User: A tryptophan flanked by other aromatic rings marks the site on this target, an Activator of Hsp90 ATPase homologue 1/2-like C-terminal domain-containing protein from Bacteroidota.

The target is: MYKPLNINKKDIVIEAQMLVRRPVADVFTAFIDPEITRHFWFTSGSSILEKGKTVVWTWEMYGVSAEVEVLDILTNEKISVLWGEPRTHIDFLFRPVSPASTYVQIRNYGFEVLEDEQLISFLTDSTGGFTTVVDGLKVYMEQGINPGLIADKFPAGH

The starting minibinder, of 86 residues, is: DRERRREERMRERLEELERRAKDPEYRERVKERLRRRGLSEEEGVSILVFDFLFPFFAFPRALSPAMERILEEMRRAARRFIREIR

Backbone model:
Amino acid sequence: MYKPLNINKKDIVIEAQMLVRRPVADVFTAFIDPEITRHFWFTSGSSILEKGKTVVWTWEMYGVSAEVEVLDILTNEKISVLWGEPRTHIDFLFRPVSPASTYVQIRNYGFEVLEDEQLISFLTDSTGGFTTVVDGLKVYMEQGINPGLIADKFPAGH
Amino acid sequence: DRERRREERMRERLEELERRAKDPEYRERVKERLRRRGLSEEEGVSILVFDFLFPFFAFPRALSPAMERILEEMRRAARRFIREIR
């Protein structure tokens, strides 16, 4: 039996961020178009992101898929989605720092829907995972290679 | 030990799936979700397994042979469940 946490779960926000030395339109599009996203995150997506649509992101090596509901898209500024079960929010935020560089922030929140006994594990996994995503994004966008960071984070036996 | 903890967490989530598959309210929610979304059996399996292993697999990792066996058990449990409620 797990003791209740004495915290306000609706105030918790997980953040991961990265400066990517590419124009904001390119970095924004990398999250809209699964043919780009698959090089640094999931391996297959059912379609481009569009406001009001539900898409499916798939990690083919595991045969698992997330249903992702797109709540809002502000071109070159913000993508907001719901994902997981229970559903939590992800906001992808894009801010040009110069014509050739973009500050990306991923925010995950809405954790009041989670059970207390699972919360710490969710927070640690989400923080580490989204950090790996933005790290891979930077390498892919700037160097043109899939760095394999997601796959290599926890190799067999570690 | 990190690997052992992951195996334990995966097995706990499999047990939760098996428990939830017997819950009448959950069975109805999944049945409606599959029908409303027009999901095939295999799409439903993939989505349900993700639901129980999230966020564990949202950020994939290499699986030990033991973890691979648990994942396959989850897929089989999910498939059996979906076949029952359709």

How do they meet?

Advisor: That tryptophan is target Trp83, and the binder covers it with its third helix and the following loop. Every structure and outcome here is computed, with nothing measured in a lab. Each round makes substitutions in the template, meaning the best design so far.

User: Does changing binder Asp51 to Tyr favour binding or disfavour it?

Advisor: It is predicted to disfavour it. Asp51, in the third helix, lies against target Glu85 despite their like charges. Tyrosine keeps that contact without the repulsion, but binder Phe50 and Phe57 lose target Trp59 and Tyr62, respectively. Relieving the charge clash is apparently not enough.

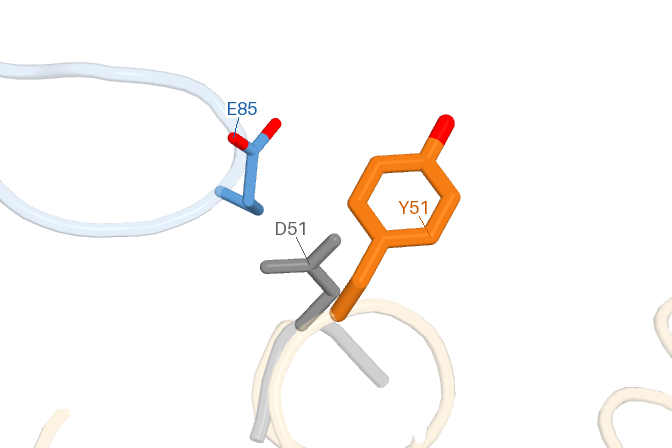
Binder Asp51 to Tyr beside target Glu85, with the old side chain gray, the new one orange and the target's residues blue. Dashes in these pictures mark polar contacts in a single prediction; the description keeps to bonds found in a majority of the models.

User: I'm curious whether Phe50 to Val leaves the target bound more firmly than the template does.

Advisor: No, far less firmly, by prediction. Phe50, also in the third helix, nestles among target Trp59, Val64, Ser65, Ala66 and Trp83. The variant cannot be placed reliably on the target, probably because valine is too small to fill that hydrophobic space.

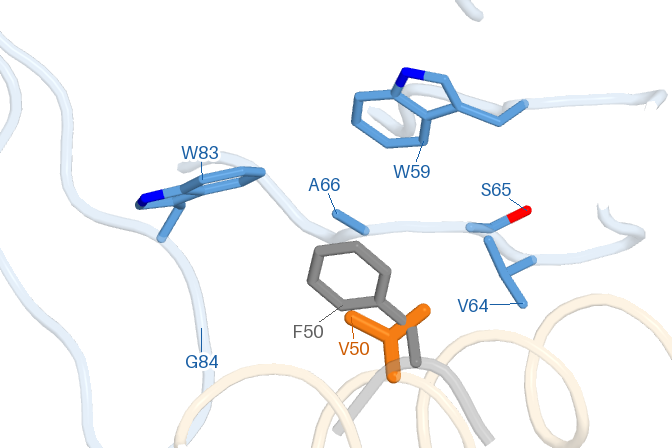
Binder Phe50 to Val among target Trp59, Val64, Ala66 and Trp83.

User: If Ser46 to Trp, Val49 to Trp and Phe59 to Arg were combined, would the binder lose grip?

Advisor: Yes, its predicted grip would loosen greatly, leaving no dependable arrangement. In the template, Ser46 hydrogen-bonds to the target backbone at Gly63 and Ser65, Val49 touches target Val64, and the loop's Phe59 lies among target Trp41, Trp83, Gly129, Phe130 and Val133. Crowding by the tryptophans or charge in a greasy pocket could each be responsible.

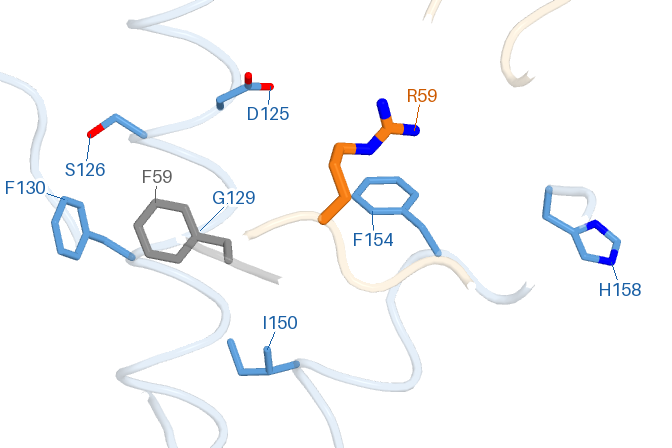
Binder Phe59 to Arg, overlaid on the template's pose, near target Asp125, Gly129 and Phe130.

User: Do Arg9 to Leu, Phe50 to Val and Phe57 to Tyr together favour binding or disfavour it?

Advisor: They strongly disfavour it in the prediction, and no trustworthy complex emerges. Leucine cannot keep the first helix's salt bridge from Arg9 to target Asp125, and tyrosine adds a hydroxyl to a ring resting on target Tyr62 and Val64. Neither can be judged, since Phe50 to Val does similar damage alone.

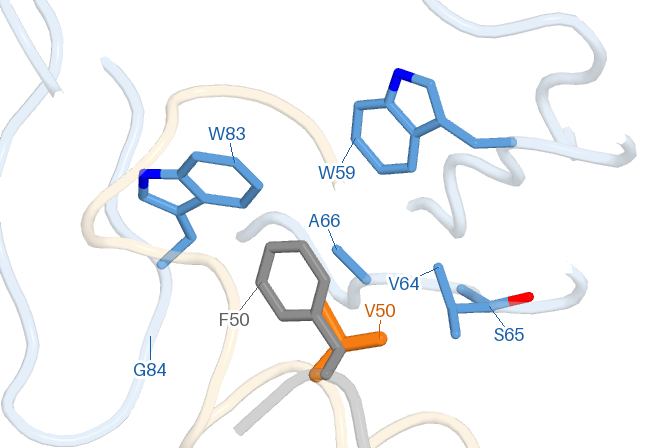
Binder Phe50 to Val with target Trp59, Val64, Ser65 and Trp83.

User: Does Ala62 to Pro leave the target more firmly bound?

Advisor: Yes, more firmly as modelled, and this becomes the template. In the binder's loop, alanine makes a backbone hydrogen bond with target Phe154 and touches Pro155. Proline gives up the bond but rests against target Tyr62, Phe154 and Pro155. Its ring suits aromatic neighbours and may also steady the loop.

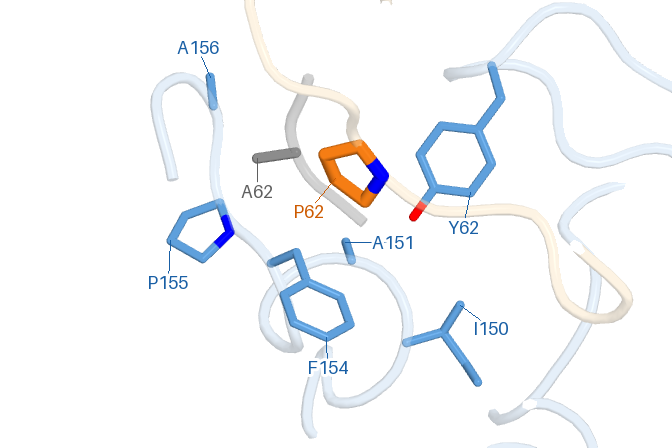
Binder Ala62 to Pro beside target Tyr62, Phe154 and Pro155.

User: Would a Phe54 to Met variant lose grip?

Advisor: Yes, its grip is expected to loosen sharply. From the third helix, Phe54 covers target Trp83, Gly84, Glu85 and Phe122. Methionine reaches only the two aromatics, which suggests that being hydrophobic is insufficient here.

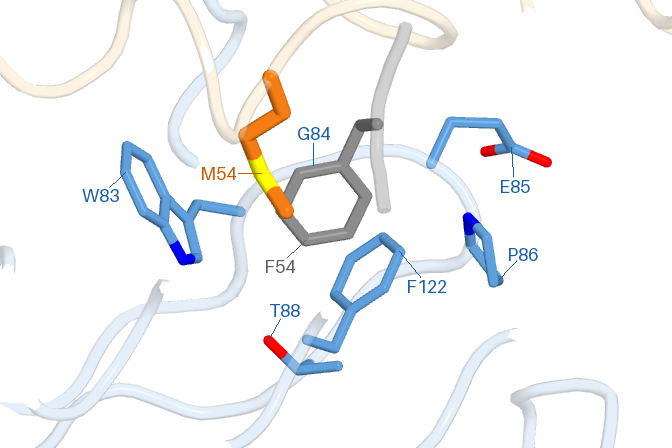
Binder Phe54 to Met near target Trp83, Gly84, Glu85 and Phe122.

User: Is Arg61 to Gly favourable or unfavourable for binding?

Advisor: Unfavourable, the prediction says. This loop arginine forms a salt bridge with target Asp125 and leans on target Phe154. Glycine offers only a backbone hydrogen bond to target Tyr62, and may make the loop floppier.

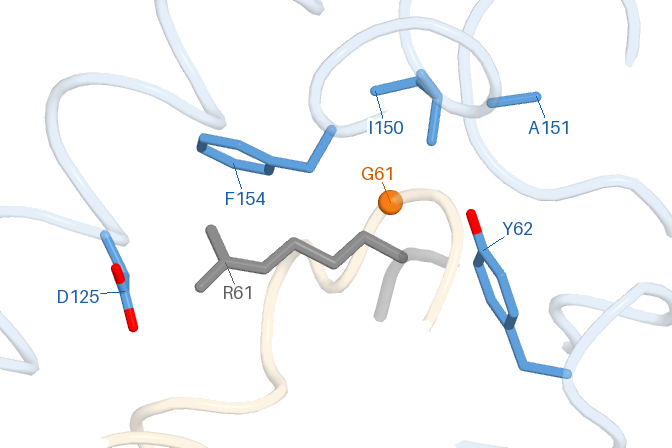
Binder Arg61 to Gly with target Tyr62, Asp125 and Phe154.

User: I wonder whether Lys22 to Arg, Phe54 to Arg and Phe57 to Val hold the target more firmly.

Advisor: Yes, predicted binding is firmer, and all three enter the template. Arg54 still lies along target Trp83 and Gly84, and adds hydrogen bonds that phenylalanine cannot make, to target Thr88 and the Pro86 backbone. Val57 settles on target Tyr62 and Val64, whereas the outgoing template's Phe57 only grazes target Asp125. Binder position 22 has no lasting contact either way. The binder also shifts, pairing its Arg6 and Arg9 with target Asp125. This round alone cannot divide the credit.

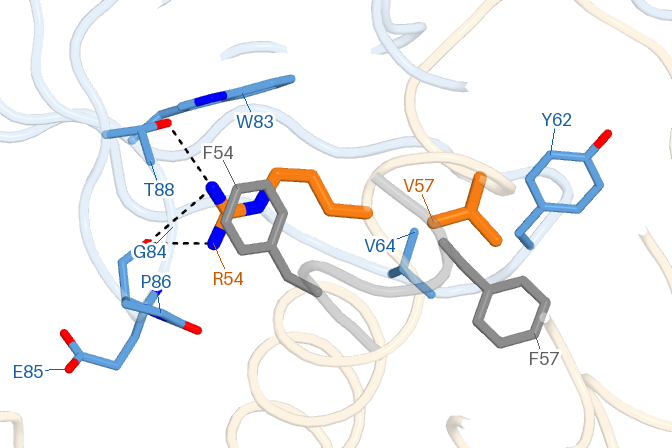
Binder Phe54 to Arg and Phe57 to Val with target Tyr62, Val64, Trp83, Pro86 and Thr88.

User: If Arg61 to Gly were made in this template, would it lose grip?

Advisor: Yes, the computed grip would loosen again. Here Arg61 only brushes target Tyr62, Asp125, Gly128 and Gly129, while glycine makes a backbone hydrogen bond to that tyrosine. Those contacts explain little, so extra loop flexibility is a plausible cause in both rounds.

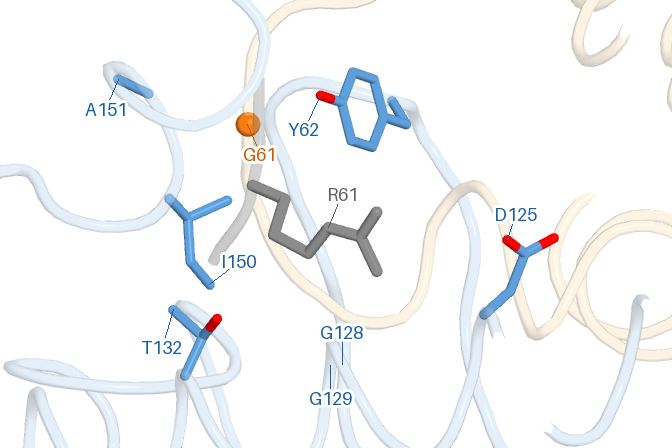
Binder Arg61 to Gly near target Tyr62, Asp125, Gly128 and Gly129.

User: Does Asp51 to Arg help binding or hinder it?

Advisor: It is predicted to hinder it severely. Asp51 now hydrogen-bonds to the backbone of target Glu85. Arginine touches that glutamate without the bond or a salt bridge, and binder Arg54 loses target Gly84. Local fit seems to matter more than opposite charges.

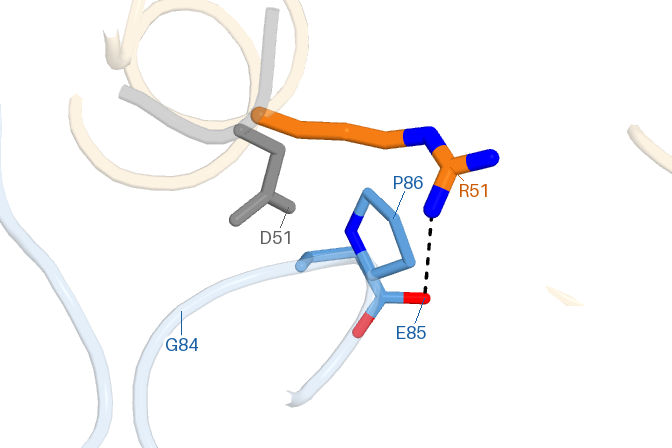
Binder Asp51 to Arg beside target Gly84, Glu85 and Pro86.

User: Is the target bound more firmly with Ser46 to Arg, Arg54 to Phe and Glu68 to Arg?

Advisor: No, less firmly as modelled. Arg46 keeps the backbone pairing with target Ser65 but lacks serine's hydrogen bond to target Gly63. Phe54 touches target Phe122 but forfeits the bonds to target Pro86 and Thr88. Position 68, in the binder's fourth helix, makes no stable contact before or after. Either loss of hydrogen bonding could contribute.

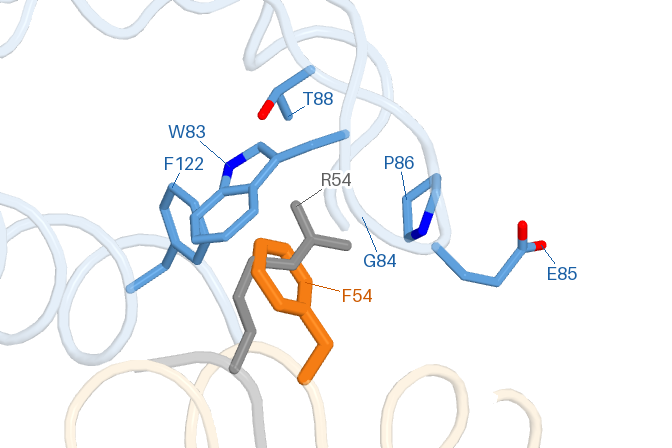
Binder Arg54 to Phe with target Trp83, Pro86, Thr88 and Phe122.

User: Would Arg37 to Ala cost the binder grip?

Advisor: No, its predicted grip stays about the same, and the template keeps arginine. Alanine removes a salt bridge from the second helix to target Glu67 and hardly reaches that residue. Binder Arg33, which also pairs with it, may make the bridge dispensable.

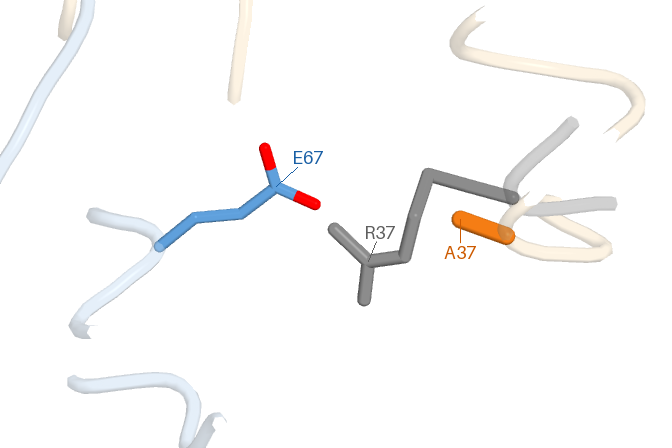
Binder Arg37 to Ala beside target Glu67.

User: Does Val57 to Leu favour binding or disfavour it?

Advisor: It heavily disfavours computed binding. Leucine leaves valine's place on target Tyr62 and Val64 and merely skims target Asp125. The binder shifts, and its Arg6 and Arg9 lose their salt bridges to that aspartate. This arrangement seems to suit a compact side chain at the end of the third helix.

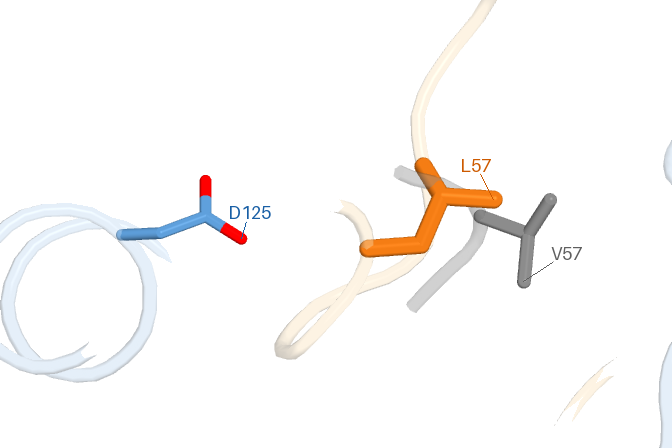
Binder Val57 to Leu near target Asp125, with the old binder overlaid on the new pose.

User: I'm curious whether Ile47 to Val, Phe50 to Pro and Arg75 to Lys give a firmer hold.

Advisor: No, a far weaker one is predicted, with no reliable placement. In the template, Ile47 lies on target Ser65 and Glu67, and Arg75 reaches from the fourth helix to bond with the target's Gly63 backbone. Proline is the likeliest culprit, as it removes the Phe50 ring and can disrupt a helix, but its effect is not isolated.

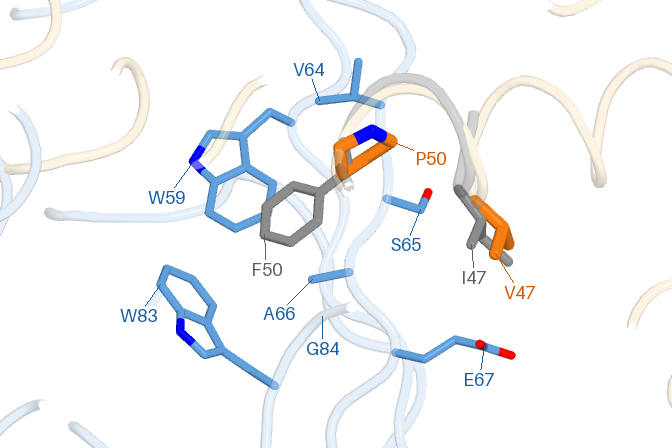
Binder Phe50 to Pro and Ile47 to Val, overlaid on the template's pose, with target Trp59, Ser65, Glu67 and Trp83.

User: If the Val49 to Ala variant were made, would it lose grip?

Advisor: No, its modelled grip would tighten, and it becomes the template. Valine presses on target Val64 from the third helix, while alanine scarcely meets it. Elsewhere, binder Pro55 moves from target Asp125 to Ser121, and binder Arg20 gains a salt bridge with target Glu115, although binder Glu16 also nears that like charge. The smaller side chain may let the helices settle better.

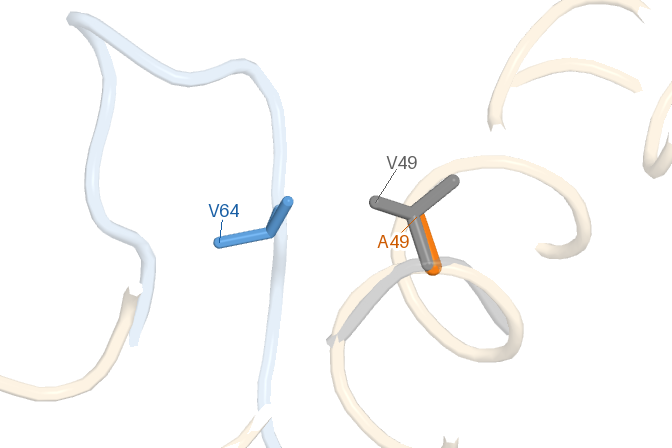
Binder Val49 to Ala beside target Val64.

User: Do Arg6 to Asn, Ala58 to Phe and Pro60 to Ala work for binding or against it?

Advisor: Strongly against it, by prediction. Asn6 loses arginine's salt bridge to target Asp125. In the loop, Ala58 makes backbone hydrogen bonds to target Trp41 and Trp59, while phenylalanine lies on target Gly129 and Phe130 instead. Ala60 trades proline's contacts with target Thr132 and Ile150 for a backbone bond to target Tyr62. The bulky ring may displace the loop, though any of the substitutions could share the blame.

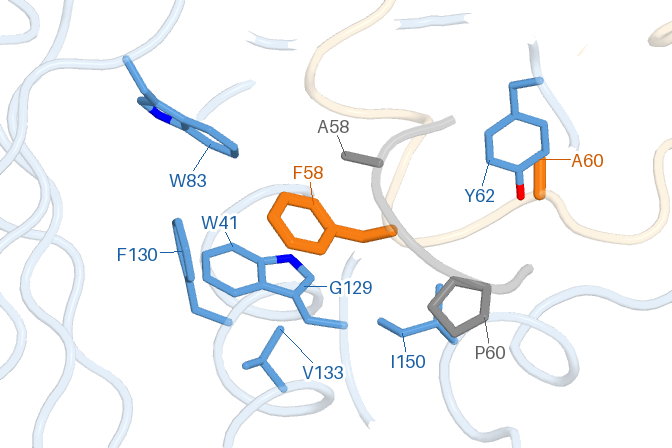
Binder Ala58 to Phe and Pro60 to Ala near target Trp41, Tyr62, Phe130 and Ile150, with the old binder overlaid on the new pose.

User: Does Arg54 to Phe by itself leave the target more firmly bound?

Advisor: No, less firmly in the prediction. Both side chains touch target Trp83 and Phe122, but only arginine hydrogen-bonds to target Thr88 and the backbone of Trp83, Glu85 and Pro86. This round isolates arginine's advantage, which probably comes from that polar network.

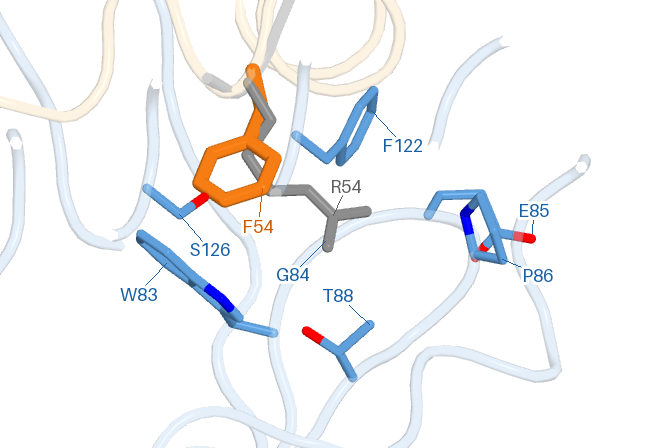
Binder Arg54 to Phe among target Trp83, Glu85, Pro86, Thr88 and Phe122.

User: Would Pro62 to Leu loosen the grip?

Advisor: Yes, it is expected to loosen. Proline rests on target Phe154, whereas leucine touches target Pro155 instead, and binder Arg20 loses its bridge to target Glu115. Both alanine and leucine trail proline, suggesting that its ring shape or rigidity matters.

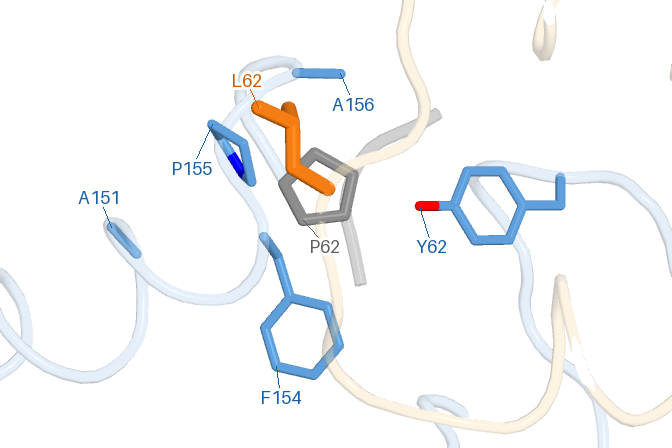
Binder Pro62 to Leu near target Tyr62, Phe154 and Pro155.

User: Which design comes out best overall?

Advisor: The one carrying Lys22 to Arg, Val49 to Ala, Phe54 to Arg, Phe57 to Val and Ala62 to Pro. It is predicted to bind far better than the start, with a confidently modelled interface.

Its sequence is: DRERRREERMRERLEELERRARDPEYRERVKERLRRRGLSEEEGVSILAFDFLRPFVAFPRPLSPAMERILEEMRRAARRFIREIR

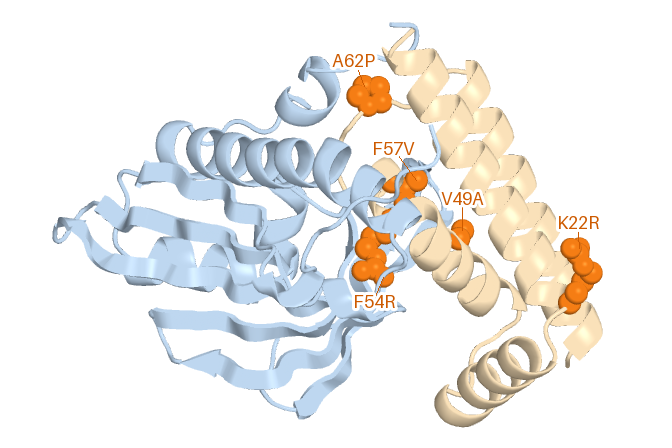
The whole final complex, with the target pale blue, the binder pale orange and the side chains that differ from the start as orange spheres.

User: What does this target want from a binder?

Advisor: The predictions favour an interface carried by the binder's third helix and following loop. In the helix, they favour an aromatic ring at 50 against target Trp59 and Trp83, aspartate at 51, and arginine at 54 to combine packing with hydrogen bonds. Compact residues suit the positions near target Val64: alanine at 49 and valine at 57.

In the loop, they favour arginine over glycine at 61, and proline at 62. Binder Ser46, Ala58, Phe59 and Pro60 look worth keeping for their contacts, though they are only changed in combinations. The salt bridge from binder Arg37 appears optional.

The predictions argue against shrinking binder Phe50, putting methionine at 54, lengthening Val57 to leucine, or replacing Asp51 merely because a target glutamate is nearby.